Refining a minibinder against a bacterial STAS domain-containing protein

The target is a bacterial STAS domain-containing protein: MEINTINGENYVVFQIIGNFDQHGAMYLRNVLINEYLIGETVPAEMPHVIFDFTQIDSISSSGIGLLASLQRTFNKSNKLLSLAKIPHSLQQILKVANLIGVFTIYKNIEEAVADKRPEN

The starting minibinder is: SSSESEDELFDKALEAAKDIVKLYKEIKEKEEKGEKTEEIEKLKKKLKEKLKEHAQLMKQIVQQEAQQQ

Every structure and binding outcome here is a prediction, with no affinity measurement behind it.

1. The first mutant carries K18E, on the binder's first helix, where Lys18 rests against the target's Ser61 and Gly65. The swap is computed to be unfavorable. The mutant has no reliable modelled pose, so contacts cannot explain the cost of reversing this charge. The starting design remains the parent sequence, the best design so far and the one on which the next mutant is built.

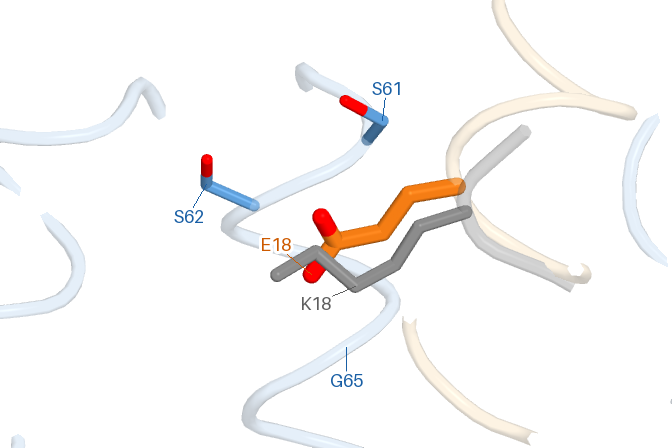
K18E beside target Ser61, Ser62 and Gly65, with the old side chain gray, the new one orange and target residues blue. In every panel, a dashed line is a polar contact in that particular model; the description keeps to bonds found in a majority of the models.

2. I20L and K25Y come together. Binder Ile20 touches target Val96 and Ala97, while Lys25 hydrogen-bonds to the backbone of target Ile59. Predicted binding is essentially unchanged, and the parent sequence stays. Leu20 keeps only Ala97; Tyr25 preserves the backbone bond and adds contact with target Ile93, and binder His54 gains a hydrogen bond to target Asn98. These gains and losses may cancel.

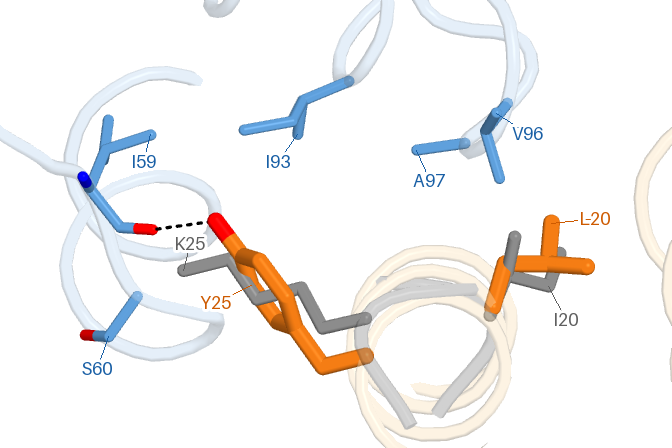
K25Y and I20L with target Ile59, Ile93, Val96 and Ala97.

3. L51Q changes a leucine on the binder's second helix that only grazes target Val96. This mutant is predicted to bind far more tightly and becomes the parent sequence. Gln51 hydrogen-bonds to the backbone of Val96. Its amide probably provides a directional anchor where leucine's hydrocarbon side chain had little to hold.

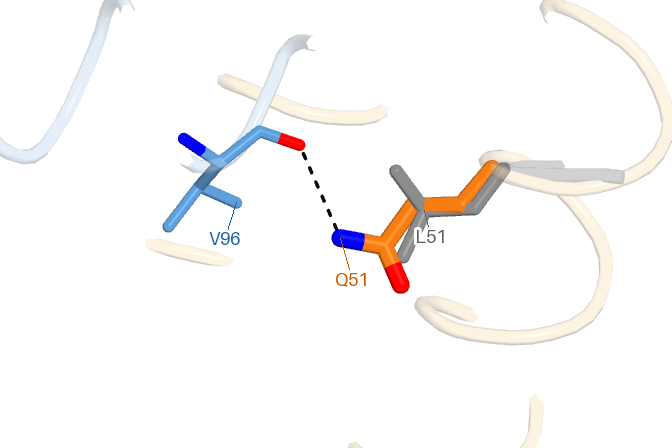
L51Q beside target Val96.

4. Next come D7N, I20L and Q51S. Binder Asp7 forms salt bridges with target Arg72 and Lys76, Ile20 meets Val96 and Ala97, and Gln51 holds the Val96 backbone. The trio underperforms in silico and is dropped. Asn7 makes only a hydrogen bond to Arg72, Leu20 keeps both contacts, and Ser51 bonds to target Asn98 instead. New links from binder His54 to Asn98 and binder Glu65 to Arg72 apparently fail to repay the losses, though no single swap can be blamed.

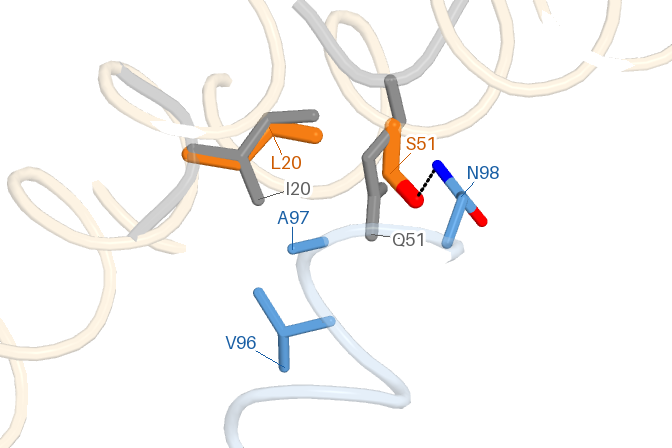
I20L and Q51S with target Val96, Ala97 and Asn98.

5. F10Y adds a hydroxyl to binder Phe10, which lies against target Ser69 and Arg72. The swap is computed to be neutral and is not kept. Tyr10 retains only Arg72, while binder Ala17 picks up target Leu99. The hydroxyl finds no hydrogen-bond partner on the target in this model, which may be why it adds little.

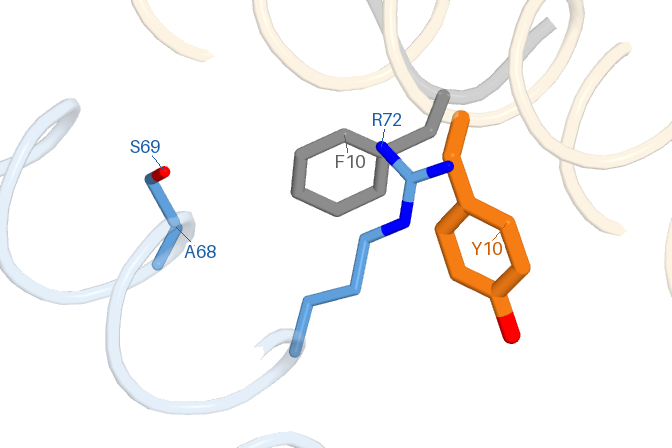
F10Y with target Ala68, Ser69 and Arg72.

6. K25F replaces the binder lysine that bonds to the backbone of target Ile59. In silico, the mutant is level with the parent sequence, which stays. Phe25 leans on Ile59 and target Ile93, and binder Ala17 again meets Leu99. Nonpolar contact seems a roughly even trade for the hydrogen bond.

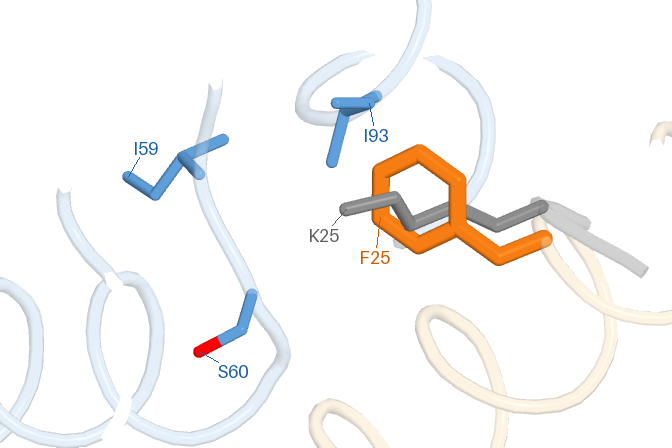
K25F with target Ile59, Ser60 and Ile93.

7. D7H puts histidine in place of the binder aspartate paired with target Arg72 and Lys76. It is predicted to impair binding severely and is discarded. His7 hardly reaches Arg72, and the binder shifts on the target. A mostly uncharged ring probably cannot replace a carboxylate that holds two positive side chains.

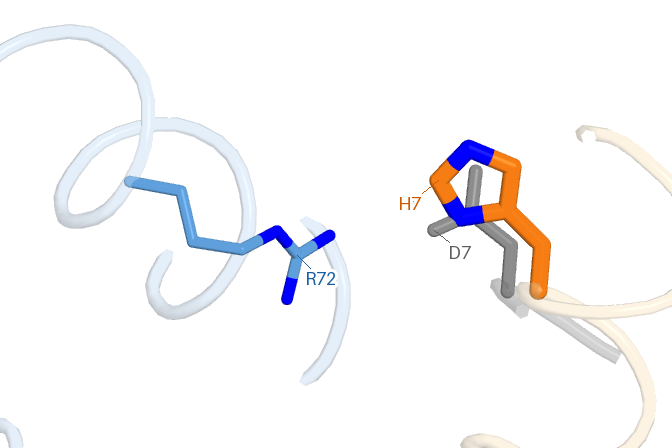
D7H near target Arg72, with the old binder laid onto the new pose.

8. This mutant combines D7E, L14G and V21G. Binder Asp7 pairs with target Arg72 and Lys76, Leu14 covers Gly65, and Val21 sits against Ser61, Ile64 and Ile93. The set is computed to be highly unfavorable and is dropped. No dependable pose emerges. Glutamate keeps the charge, so a plausible cause is that the glycines remove packing and loosen the helix, but the effects are not separated.

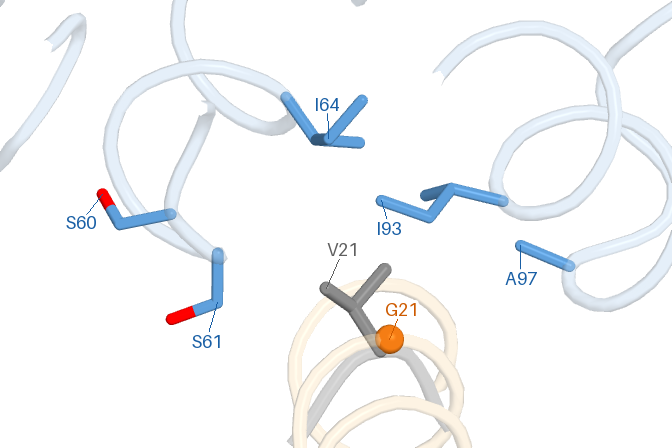
V21G with target Ser61, Ile64 and Ile93, the mutant laid onto the earlier design's pose.

9. K25F returns with H54V. Binder Lys25 bonds to the target's Ile59 backbone, and His54, on the second helix, only brushes Ala97, Asn98 and Leu99. The pair outperforms the parent sequence in silico, and both swaps are carried forward. Phe25 contacts Ile93 and Val54 settles against Asn98. The backbone of binder Gln51 now bonds to Asn98, Phe10 reaches target Ala68, and Ala17 meets Leu99. Since K25F alone is neutral, H54V likely makes the difference, by itself or with Phe25, perhaps because the smaller valine allows closer seating.

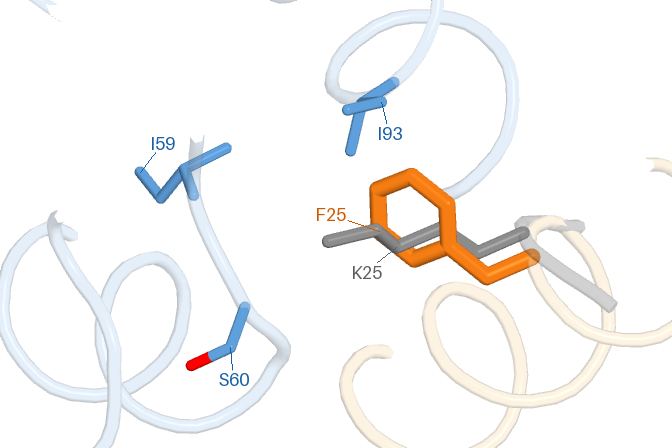
K25F with target Ile59, Ser60 and Ile93.

10. A17F, Y24A and A55T follow. Binder Ala17 touches target Leu99, Tyr24 lies across Ile93 and Val96, and Ala55 skims Asn98. The mutant is predicted to bind much more weakly and is set aside. It cannot be placed reliably on the target. Crowding by phenylalanine and loss of the tyrosine ring are both possible causes.

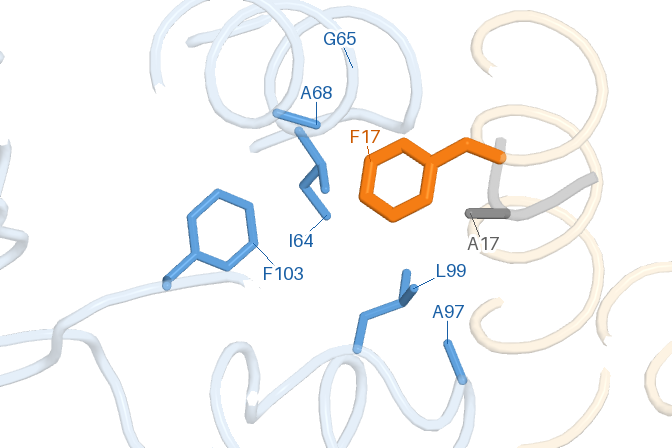
A17F among target residues including Ile64, Ala68, Leu99 and Phe103.

11. A17T alone alters the binder alanine facing target Leu99. It is predicted to impair binding, so alanine stays. Thr17 still touches Leu99, but binder Phe10 loses Ala68, and Gln51 and Val54 lose their links to Asn98. The larger, branched side chain may prop the binder away from the surface.

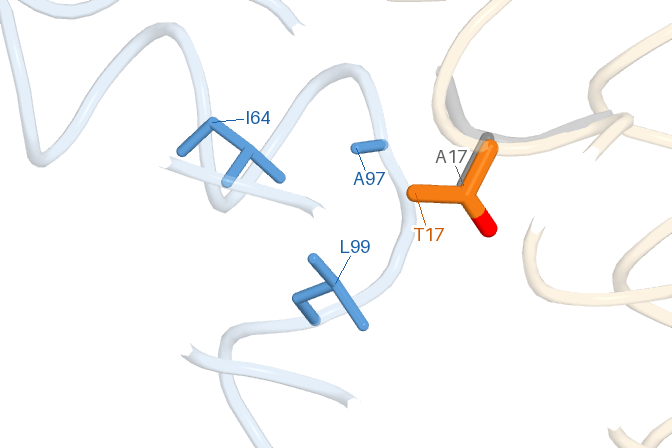
A17T with target Ile64, Ala97 and Leu99.

12. E4M changes a loop glutamate near the binder's N-terminus that has no lasting contact with the target. Computed binding is about the same, and the swap is not adopted. Met4 also makes no stable contact, so the position probably lies outside the interface.

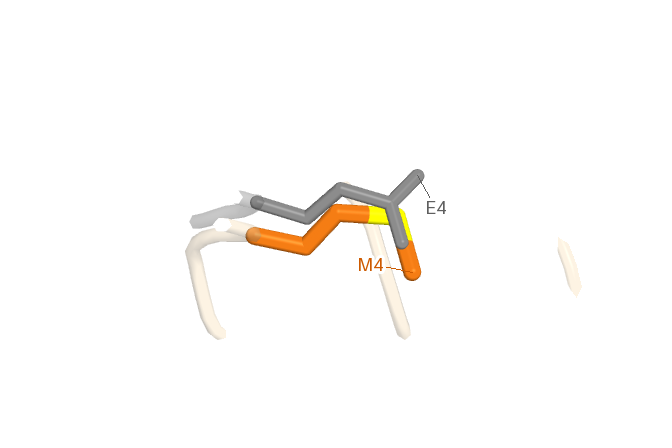
E4M, with no target residue close enough to draw.

13. K18H, Y24F and F25V all fall on the binder's first helix. Lys18 touches target Ser61 and Gly65, Tyr24 covers Ile93 and Val96, and Phe25 meets Ile93. The mutant underperforms badly in silico and is dropped. His18 hydrogen-bonds to Ser61 and binder Glu6 pairs with target Arg72, but Phe24 keeps only Val96 and Val25 has no steady partner. Binder Val21 also loses Ile64 and Ile93, and Lys22 loses Ser61. Uncovering the hydrophobic patch around Ile93 is the likely cost of the combination.

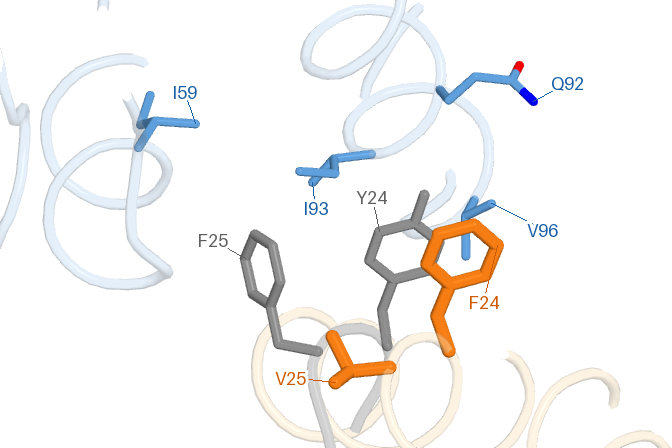
Y24F and F25V with target Ile59, Gln92, Ile93 and Val96.

14. F10Y, L14V and K18E are applied together. Binder Phe10 rests on target Ala68 and Arg72, Leu14 on Gly65, and Lys18 on Ser61 and Gly65. The combination is predicted to improve binding and becomes the parent sequence. Tyr10 keeps its packing and hydrogen-bonds to the Ala68 backbone, Val14 touches both Gly65 and Ala68, Glu18 retains lysine's contacts, and binder Glu6 gains a salt bridge to Arg72. On earlier parents, F10Y alone is neutral and K18E alone unfavorable. The shorter valine may let its neighbors sit differently, but no mutant isolates it.

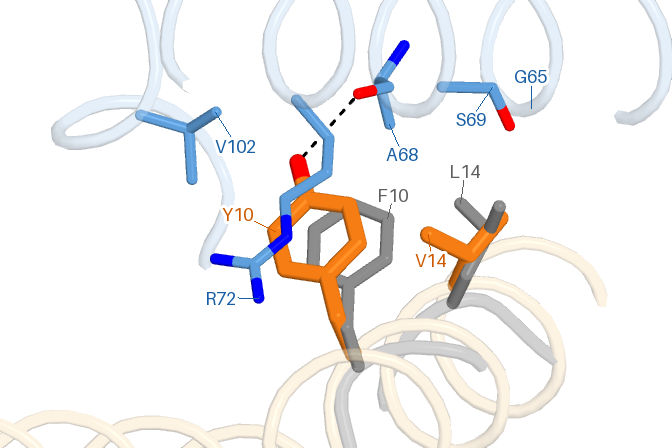
F10Y and L14V with target Gly65, Ala68, Ser69 and Arg72.

15. Y24L is paired with M58L. Binder Tyr24 contacts target Ile93 and Val96, while Met58, on the second helix, just reaches Val102. Predicted binding hardly moves, and the parent sequence is retained. Leu24 keeps both contacts, and Leu58 only skirts target Asn98, Leu99 and Val102. Hydrophobic coverage seems to matter more than an aromatic ring at position 24.

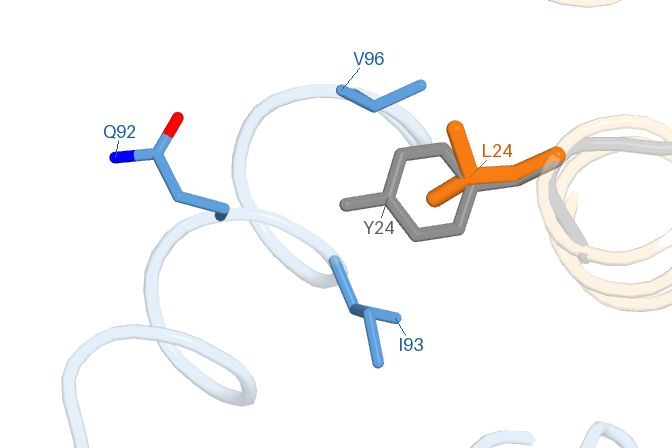
Y24L with target Gln92, Ile93 and Val96.

16. Y10S replaces the binder tyrosine that bonds to the target's Ala68 backbone and lies against Ala68 and Arg72. The swap is computed to be strongly unfavorable and is rejected. Ser10 touches only Arg72, whose salt bridge with binder Glu6 gives way to one with binder Asp11. Serine has a hydroxyl too, but probably lacks the reach and surface to engage Ala68.

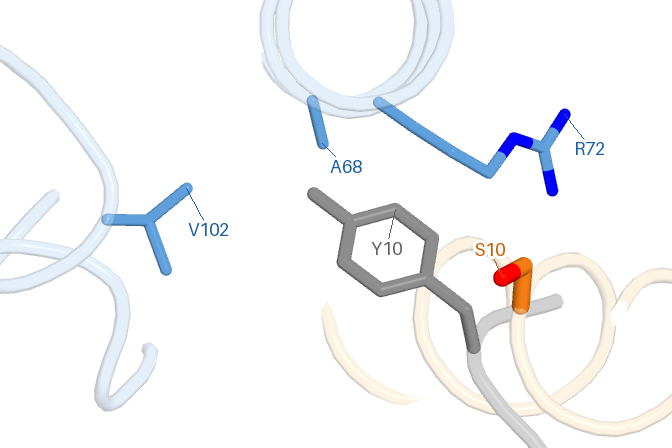
Y10S with target Ala68, Arg72 and Val102.

The best design is mutant 14, which carries F10Y, L14V, K18E, K25F, L51Q and H54V and is predicted to bind far more tightly than the start: SSSESEDELYDKAVEAAEDIVKLYFEIKEKEEKGEKTEEIEKLKKKLKEKQKEVAQLMKQIVQQEAQQQ

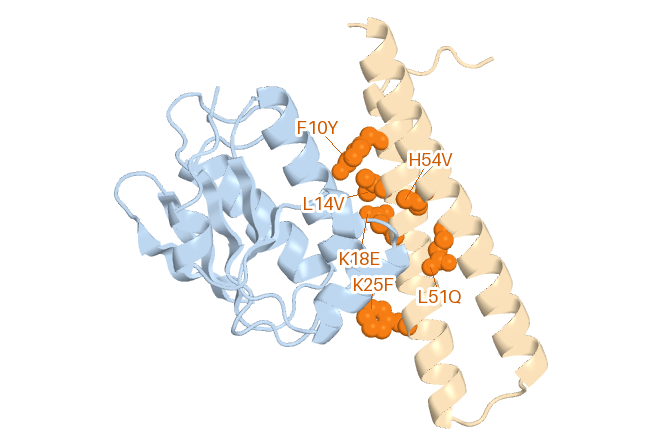
The final complex, with the target pale blue, the binder pale orange and side chains that differ from the start as orange spheres.

Against this target, the predictions favor a first helix that joins charge pairing to hydrophobic packing. Binder Asp7, supported by Glu6, meets the basic patch of target Arg72 and Lys76, and an aromatic ring at position 10 lies over Ala68 and Arg72. Compact Val14 and Ala17 fit against target Gly65 and Leu99, respectively. Binder Ile20, Val21 and large hydrophobic residues at 24 and 25 cover the surface formed by target Ile64, Ile93, Val96 and Ala97. On the second helix, the predictions favor glutamine at 51 to bond with the Val96 backbone and, alongside Phe25, valine at 54 against Asn98.

They disfavor removing the charge at 7, shrinking 10 to serine or enlarging 17, as well as combinations that put glycines in the first helix or uncover target Ile93. Glutamate at 18 is unfavorable alone in the starting design yet present in the best one, so its predicted value is best judged together with its neighbors.